# Minibinder against a DUF192 domain-containing protein: stepwise mutations and their predicted effects

The target is a DUF192 domain-containing protein from a Dehalococcoidia bacterium; the sequence used may be only one domain of it.

Target sequence: MSLKGHAFVLEIAATPAERARGLMHRESLAENAGMLFVFPQESHLNFWMKNTLISLDILYMDSAGVVVDIQTMVPQPGVPDSELRHYPSAAPAQYALEINAGLAESLGFAVGNQAYFR

The starting design is a 72-residue minibinder.

Starting design: MTDEEKKEAALRLIREELPEEEQPAFIARVEEIFDKGEADHFGGIEAMDNLRQYAQFLIAYIRLELDGEFDQ

Backbone model:
């Protein structure tokens, strides 16, 4: 996948189990690594950082691969599920990209950017 | 989406898609989650406006929980 000419090597989370697991328990990601979450249809998405140990940028993308929202998510170690922060998408999305926190800003990613999944 | 709709969607999916021997554990956990008023902890996760996706996520979450994947 590439975005604004920057290529990423992504793990794919396309089943409910893969999406629920996400990047849980990962202690690091390589600079150009991440996870692409693939949903069966566009909907308002919502993510949390349950058992997630590294700070992440999340880029929500619509069915065309256009970025519709960008947020930074931080670990909450020891926080019970009922108290975890939620990061809902600002608009309907069919994809979510998780990458190391700070990359969206440093690489100039913005709402309206087109992702290429090849 | 009401709590009753969410619970019914989850229970239906369990009965339709899980092997009968697995169903009691999943049903019990769904009943507990809704009895404790915890449905909203999952109501916005993945899909805030889709009952089927809510139910699929909840069942996937319960499977990871029962398999011990949160205890790492």
């Amino acid at each position: 996948m590439s975005l604004k000419g920057h290529a990423f090597v992504l793990e794919i989370a396309a089943t409910p189990a893969e999406r629920a697991r996400g990047l849980m328990h990962r202690e690091s990601l390589a600079e150009n690594a991440g996870m692409l979450f693939v949903f069966p249809q566009e909907s308002h998405l919502n993510f949390w950082m349950k058992n997630t140990l590294i700070s992440l940028d999340i880029l929500y993308m619509d069915s065309a691969g256009v970025v519709v929202d960008i947020q930074t998510m931080v670990p909450q170690p020891g926080v019970p599920d009922s108290e975890l922060r939620h990061y809902p998408s600002a608009a309907p999305a069919q994809y979510a990209l998780e990458i190391n926190a700070g990359l969206a800003e440093s690489l100039g990613f913005a709402v309206g950017n087109q992702a290429y999944f090849r | 989406m009401t709590d009753e709709e969410k619970k019914e969607a989850a229970l239906r999916l369990i009965r339709e898609e899980l092997p009968e021997e697995e169903q009691p554990a999943f049903i019990a956990r769904v009943e507990e989650i809704f009895d404790k008023g915890e449905a909203d902890h999952f109501g916005g996760i993945e899909a805030m406006d889709n009952l089927r996706q809510y139910a699929q996520f909840l069942i996937a979450y319960i499977r990871l929980e029962l398999d011990g994947e949160f205890d790492q």

Three stretches of the binder meet the target. The end of helix 3 places H41 against target S82 and F42 against target W48. The loop that follows, G44 to M48, runs along target residues H44 to W48, with several backbone hydrogen bonds; within it, E46 also forms a salt bridge with target R19. Helix 4 then lays F57, A60 and L64 over a target helix (P16, A17, A20, R21), while Y61 reaches W48, K50 and D81. In the tail after helix 4, E69 pairs with target R21, F70 sits against M24 and K50, and Q72 rests on H25.

Each step below changes the working design, and a mutation is carried forward only if the result is predicted to be better. Structures and effects alike are computed from models and interface scores; nothing here has been measured in the lab.

**Steps**

Step 1 is F70E. In the working design, F70 lies in the tail after helix 4 and packs against target M24 and K50. Against the working design, the F70E variant loses on predicted affinity, and by a wide margin, so F70 stays. The model gives no reliable placement for E70. A likely reason is that a charged side chain is a poor substitute for an aromatic ring beside the nonpolar M24.

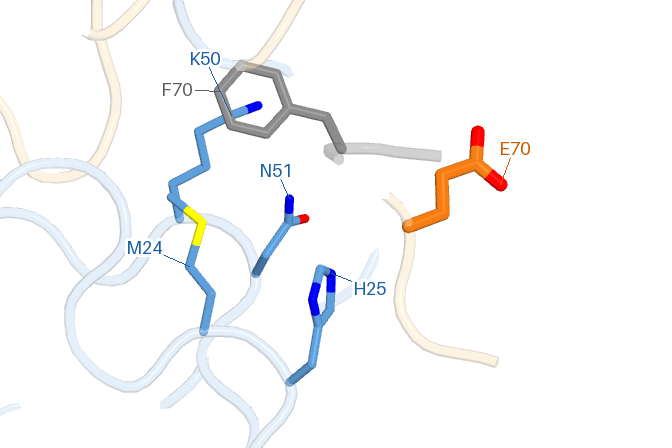
Close-up of F70E laid onto the earlier design's pose, with target M24, H25, K50 and N51; the old side chain is gray, the new one orange and the target blue. Each close-up shows one of several predicted models, with close polar atoms joined by dashes; the text goes by what most predictions agree on, which may be fewer bonds.

Step 2 is H41L. H41 sits near the end of helix 3, against target S82. The model says H41L leaves the interface with the target essentially intact, and the working design does not change. L41 still covers S82 and now also meets D81. The extra contact brings no predicted gain, perhaps because a greasy side chain has little to offer a polar serine and a charged aspartate.

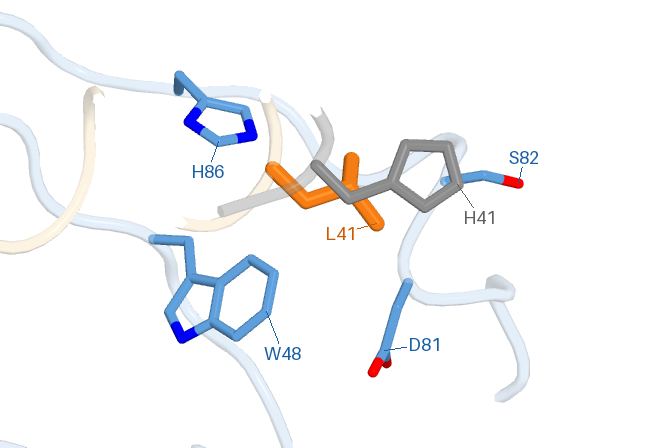
Close-up of H41L, with target W48, D81, S82 and H86.

Step 3 is E46S+E69L. E46, in the loop after helix 3, contacts target R19 and F39, forms a salt bridge with R19 and shares a backbone hydrogen bond with N46. E69, in the tail, forms a salt bridge with R21. With both changed, the binder is predicted to fall far short of the working design, which is kept. Neither new residue is placed with confidence. Both mutations remove a negative charge that faces an arginine, which may explain the drop, but the pair cannot be split into separate effects.

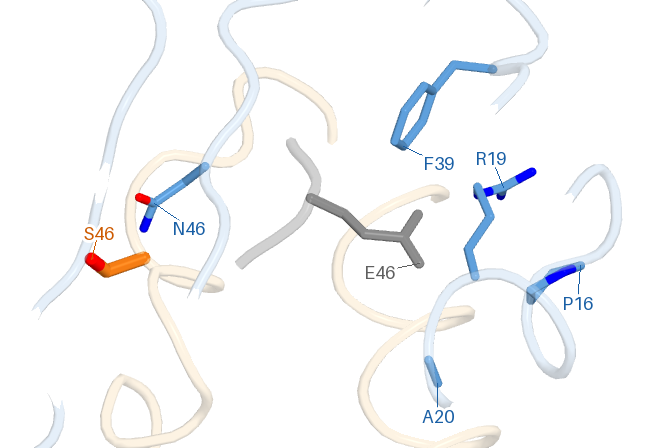
Close-up of E46S laid onto the earlier design's pose, with target P16, R19, A20, F39 and N46.

Step 4 is G44H+E69D. G44 is in the loop, where its backbone hydrogen-bonds to target N46; E69 holds its salt bridge with R21. Together the two mutations likely make a looser binder than the working design, which stays in place. The model offers no trustworthy contacts for H44 or D69. Histidine adds bulk where glycine had none, and aspartate is shorter than glutamate; either could contribute, and this step does not say which.

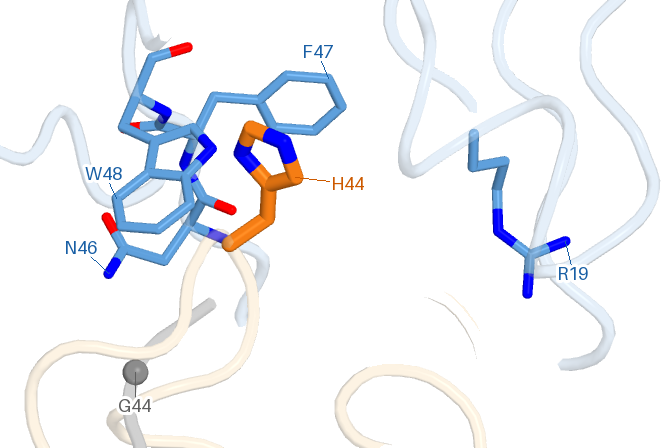
Close-up of G44H laid onto the earlier design's pose, with target R19, N46, F47 and W48.

Step 5 is N50S+L64I. N50, just before helix 4, only grazes target Q41. L64, on helix 4, packs against A20 and R21. Predicted engagement of the target wanes sharply, and neither mutation is kept. No dependable new contacts can be read for S50 or I64. Since N50 has so little to lose, L64I is the more natural suspect, though the two are not tested apart.

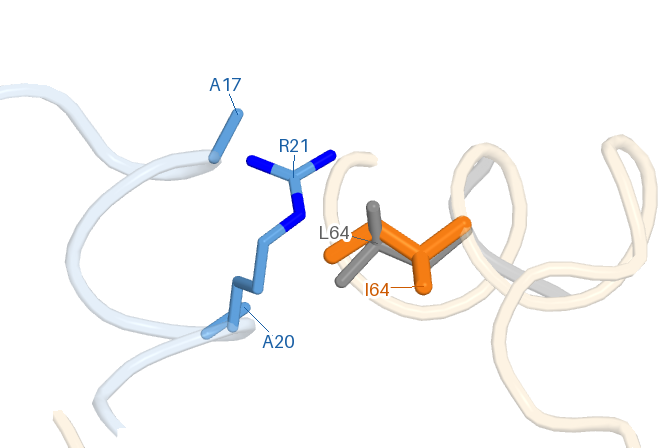
Close-up of L64I, with target A17, A20 and R21.

Step 6 is F57Y+L64M. Both residues are on helix 4: F57 covers target A20, and L64 covers A20 and R21. Put simply, this pair is predicted to make the binder stick to the target less tightly, and the working design stands. The new side chains have no confident placement. Tyrosine brings a polar hydroxyl to a spot where phenylalanine meets only an alanine, which may be part of the cost; the share due to L64M is unknown.

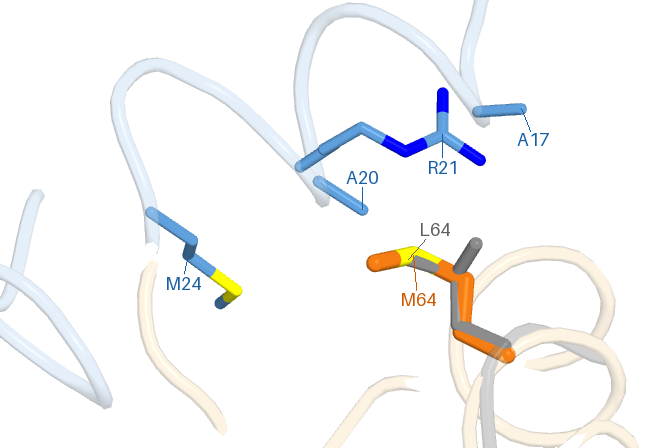
Close-up of L64M, with target A17, A20, R21 and M24.

Step 7 is I45L. I45 lies in the loop and packs against target W48 and H86. Against the working design, the I45L variant ties on predicted affinity, so I45 is retained. L45 shifts to light contact with F39 and N46. The two side chains are similar in size and equally nonpolar, which fits a small effect, even though the modelled contacts look thinner.

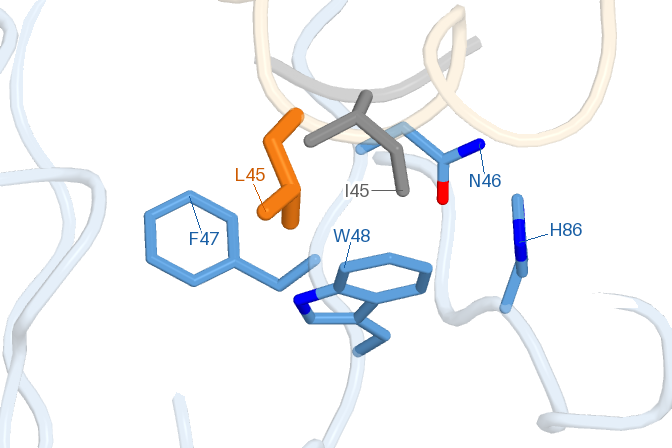
Close-up of I45L, with target N46, F47, W48 and H86.

Step 8 is L64K, this time with no partner mutation. L64 packs against target A20 and R21 from helix 4. The model says L64K weakens the interface severely, and the mutation is dropped. K64 has no reliable pose. Lysine puts a positive charge close to the positive R21 and gives up a nonpolar side chain, a plausible double penalty.

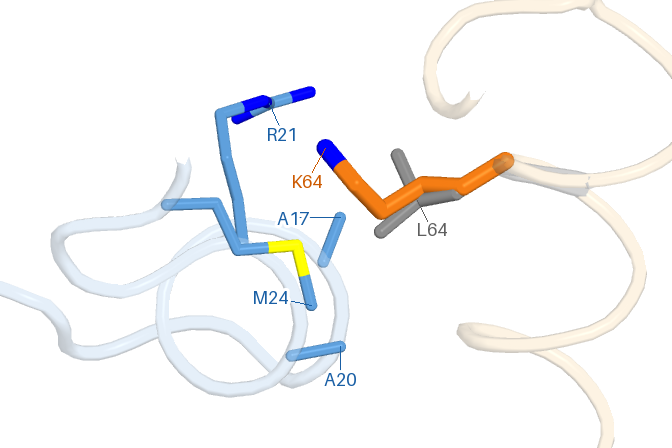
Close-up of L64K laid onto the earlier design's pose, with target A17, A20, R21 and M24.

Step 9 is D40N+E46A. D40, on helix 3, makes only slight contact with target H86. E46 contacts R19 and F39, with a salt bridge to R19 and a backbone hydrogen bond to N46. Assessed together, the two mutations are predicted to outperform the working design, and both are carried forward. N40 still just brushes H86, while A46 keeps F39 but loses the salt bridge. The contacts therefore do not explain the gain, and the two mutations cannot be credited separately.

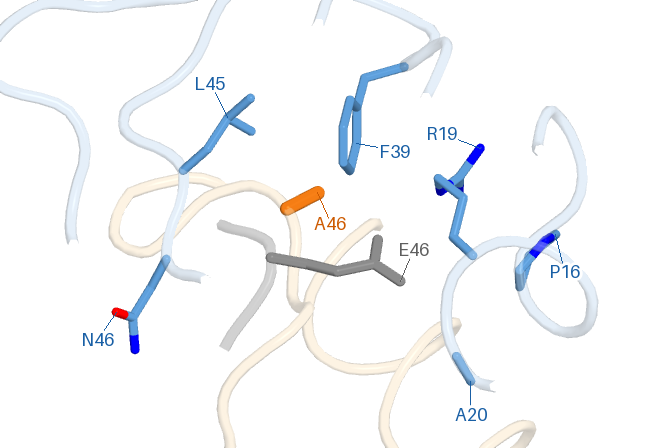
Close-up of E46A, with target P16, R19, A20, F39, L45 and N46.

Step 10 is F42L+Q56E. F42, on helix 3, packs against target W48; Q56, on helix 4, touches P16. The pair likely makes a tighter binder than the working design, and both mutations are carried forward. L42 keeps W48 and adds D81, while E56 stays on P16. Nearby, the G43 backbone gains a hydrogen bond to N46, G44 exchanges a backbone bond with N46 for one with W48, and I45 reaches R19 but loses its own bond to N46. The smaller leucine may let the loop settle differently, but Q56E could matter too.

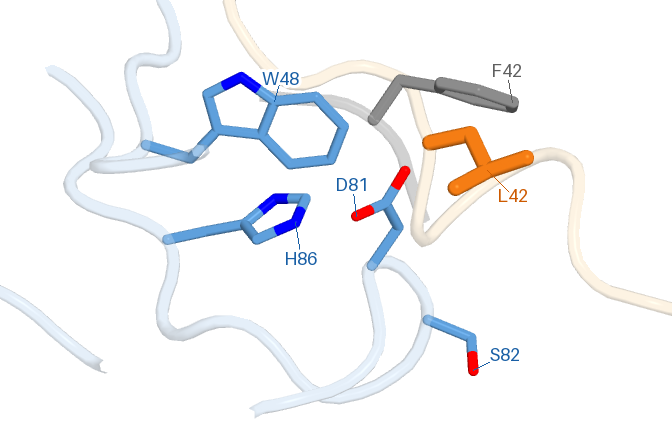
Close-up of F42L, with target W48, D81, S82 and H86.

Step 11 is A46L. In the working design, A46 sits in the loop and shares a backbone hydrogen bond with target N46. Predicted engagement of the target wanes with leucine here, and A46 stays. L46 makes only faint contact with H44, L45 and N46. L42 also loses D81, and the backbone bonds from G43 to N46 and from G44 to W48 disappear. The larger side chain probably disturbs the close run of the loop along the target.

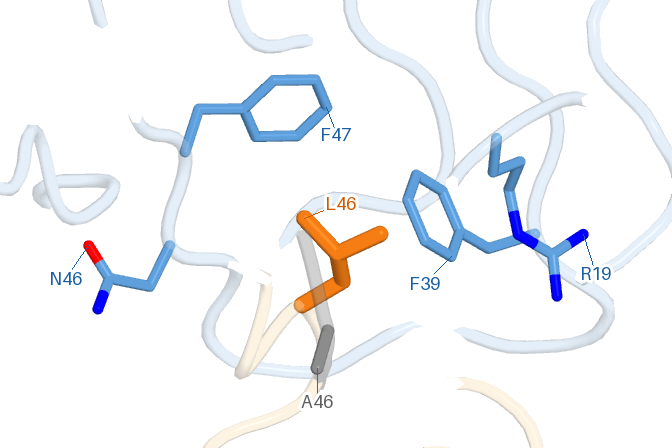
Close-up of A46L, with target R19, F39, N46 and F47.

Step 12 is H41A. H41 packs against target S82, and its backbone hydrogen-bonds to H86. Put simply, H41A is predicted to make the binder stick to the target much more tightly, and it is carried forward. A41 keeps both of those contacts, and the only listed change elsewhere is that I45 loses F37. Nothing in the contacts accounts for so large a gain; they show only that the histidine ring is not needed to hold S82 or H86.

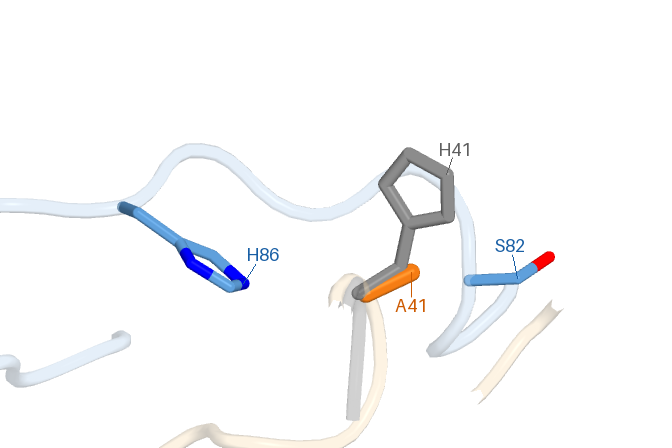
Close-up of H41A, with target S82 and H86.

Step 13 is A46Q. A46 still shares its backbone hydrogen bond with target N46. Against the working design, the A46Q variant loses on predicted affinity, and alanine is kept. Q46 only skims H44, L45 and N46. Q53 gains contact with P40, but G44 loses its backbone bonds to N46, F47 and W48. As with leucine, the extra size at this position is the likely problem.

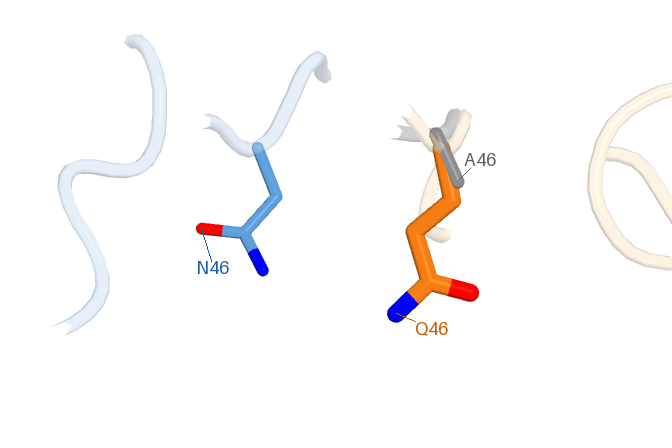
Close-up of A46Q, with target N46.

Step 14 is A60T+L64Y. Both residues are on helix 4, with A60 against target P16 and L64 against A20 and R21. The model says this pair weakens the interface by a large margin, so neither mutation is kept. T60 and Y64 cannot be placed reliably. Both replacements are bulkier and more polar than the originals, which may not suit a closely packed helix face, but their effects are not separated.

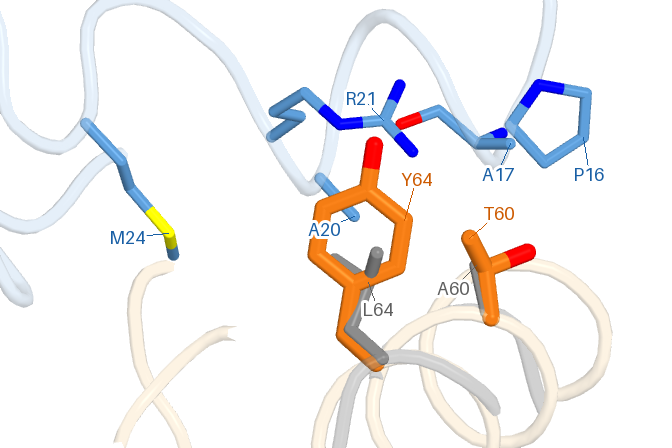
Close-up of L64Y and A60T laid onto the earlier design's pose, with target P16, A17, A20, R21 and M24.

Step 15 is F57M+F70W. F57 packs against target A20 and W48; F70 packs against M24 and K50. Assessed together, the two mutations leave the binder predicted to do far worse than the working design, which is unchanged. Yet W70 gains W48, D81 and hydrogen bonds to N51 and D81, and M57 touches P16, R19 and A20. On the other side of the balance, W70 gives up M24, M57 and L42 give up W48, and backbone bonds from G43 and G44 are lost. New contacts evidently do not guarantee a better prediction.

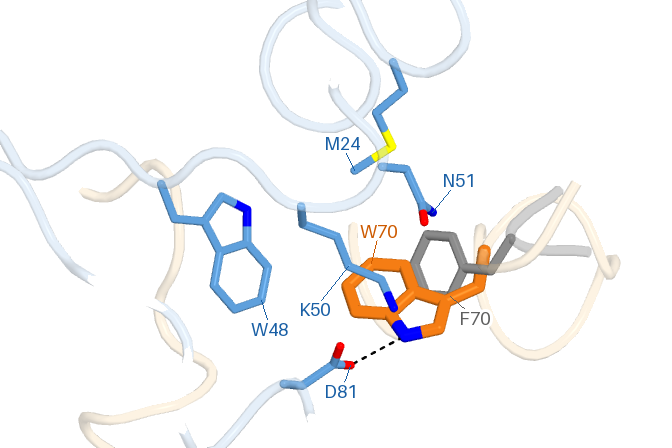
Close-up of F70W, with target M24, W48, K50, N51 and D81.

Step 16 is A46L again, now in the background that carries A41. A46 holds its backbone hydrogen bond with target N46. The mutation likely makes a much looser binder than the working design, and A46 remains. L46 keeps that bond, but G44 loses its backbone bonds to N46, F47 and W48. This again suggests that a large side chain at position 46 is costly to the neighboring loop.

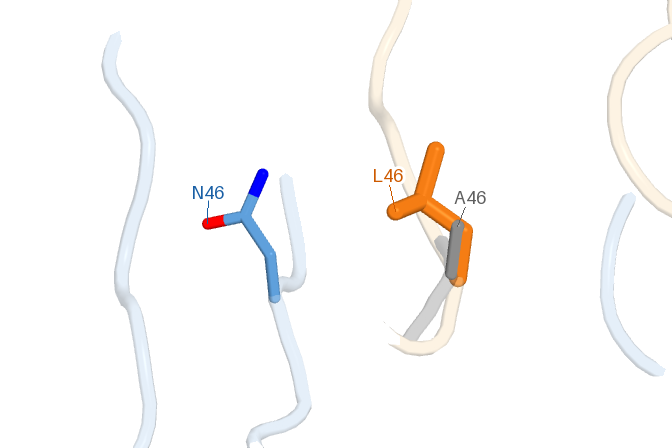
Close-up of A46L in the A41 background, with target N46.

Step 17 is E69R, a single mutation. E69, in the tail, forms a salt bridge with target R21. Predicted engagement of the target wanes drastically, and E69 is retained. R69 has no dependable pose. The simplest reading is charge: an attraction between opposite charges becomes a repulsion between two arginines.

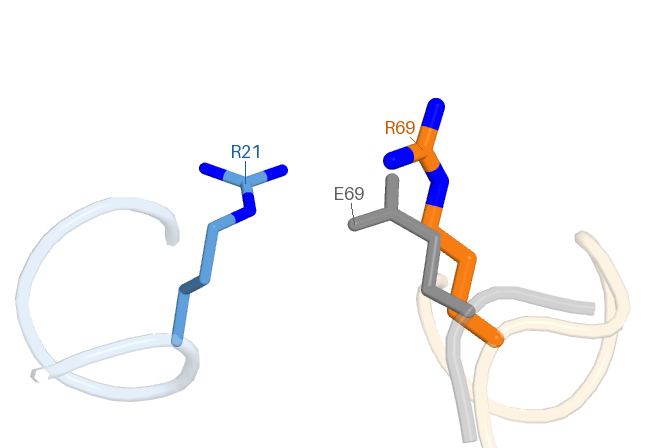
Close-up of E69R laid onto the earlier design's pose, with target R21.

Step 18 is A41Q+G44F. A41 packs against target S82 with a backbone hydrogen bond to H86, and the G44 backbone bonds to N46, F47 and W48. Put simply, the pair is predicted to make the binder stick to the target far less tightly, and it is rejected. Q41 keeps its contacts, but F44 only lightly meets N46 and F47. G43 loses its bond to N46, and I45 and F57 lose W48. The bulk of F44 is the likelier cause, though Q41 is not cleared.

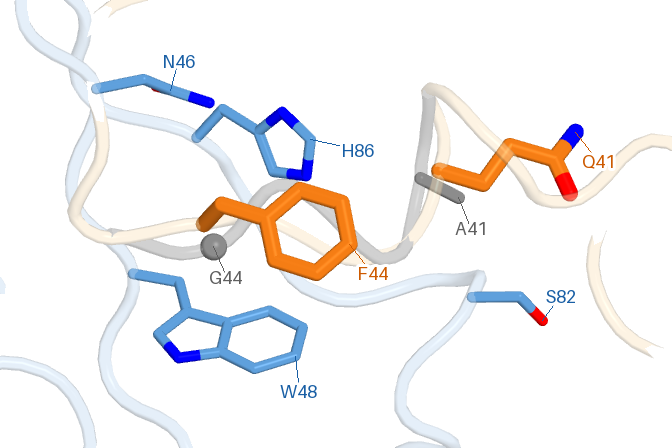
Close-up of G44F and A41Q, with target N46, W48, S82 and H86.

Step 19 is D49Q+Q72Y. D49, at the end of the loop, packs against target S43 and H44, and its side chain hydrogen-bonds to the backbone of H44. Q72, the last residue, rests on H25. Against the working design, this variant loses heavily on predicted affinity, and neither mutation is adopted. Neither new residue has a confident pose. Glutamine is longer than aspartate and uncharged, so the bond to H44 may be lost, but Q72Y could also contribute.

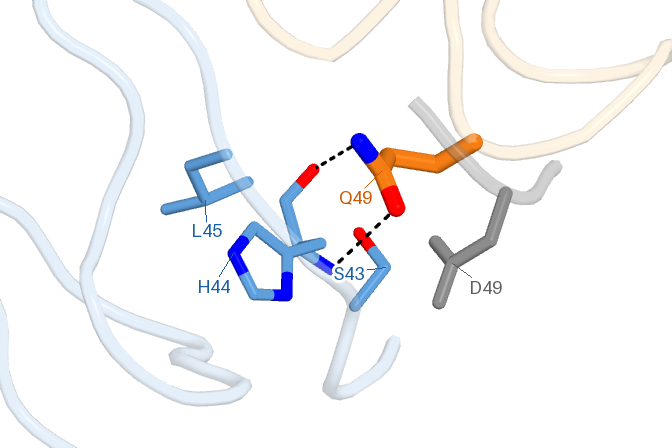
Close-up of D49Q, with target S43, H44 and L45.

**The best design**

The best design overall is the one reached at step 12. It carries D40N, H41A, F42L, E46A and Q56E, and is predicted to be far better than the start.

Final design: MTDEEKKEAALRLIREELPEEEQPAFIARVEEIFDKGEANALGGIAAMDNLRQYAEFLIAYIRLELDGEFDQ

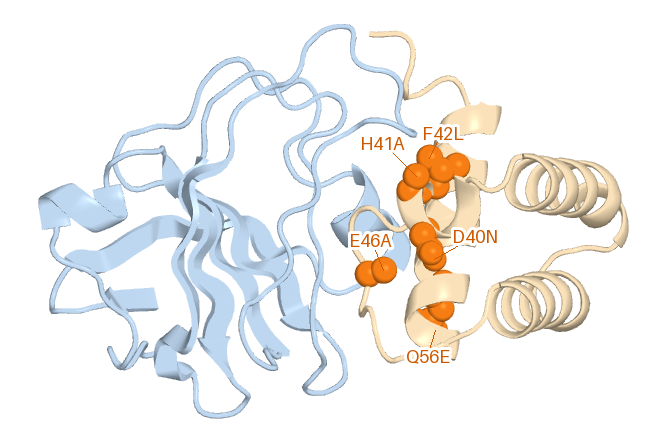
The whole final complex, with the target pale blue, the binder pale orange and the side chains that differ from the start shown as orange spheres.

**What this target wants from a binder**

The predictions favor a slim loop between helices 3 and 4, lying along target residues N46 to W48 and held by backbone hydrogen bonds. Glycine at 44 suits this, since both larger replacements do worse, though each comes with a second mutation. At position 46 the predictions favor alanine: leucine fails in two backgrounds and glutamine in one. The E46 salt bridge to R19 looks dispensable, at least alongside D40N. Position 45 appears to tolerate either isoleucine or leucine.

At the end of helix 3, alanine at 41 is strongly favored over histidine, for reasons the contacts leave open, and leucine there is no better than histidine. Leucine at 42 keeps contact with W48, but its benefit is tied up with Q56E.

On helix 4, the predictions favor nonpolar side chains against the target's P16, A20 and R21. L64 matters most clearly, because lysine alone is very costly; isoleucine, methionine and tyrosine also appear in losing pairs. F57 and A60 are best left alone, with less certainty.

In the tail, position 69 needs a negative charge to meet R21, and glutamate is the safest choice. Position 70 wants an aromatic rather than a charged residue; phenylalanine is favored, while tryptophan is tested only beside F57M. D49 and Q72 are worth keeping, though their roles are not separated.

The things to avoid are positive charge near R21, bulk in the loop, and judging a mutation by its number of new contacts alone.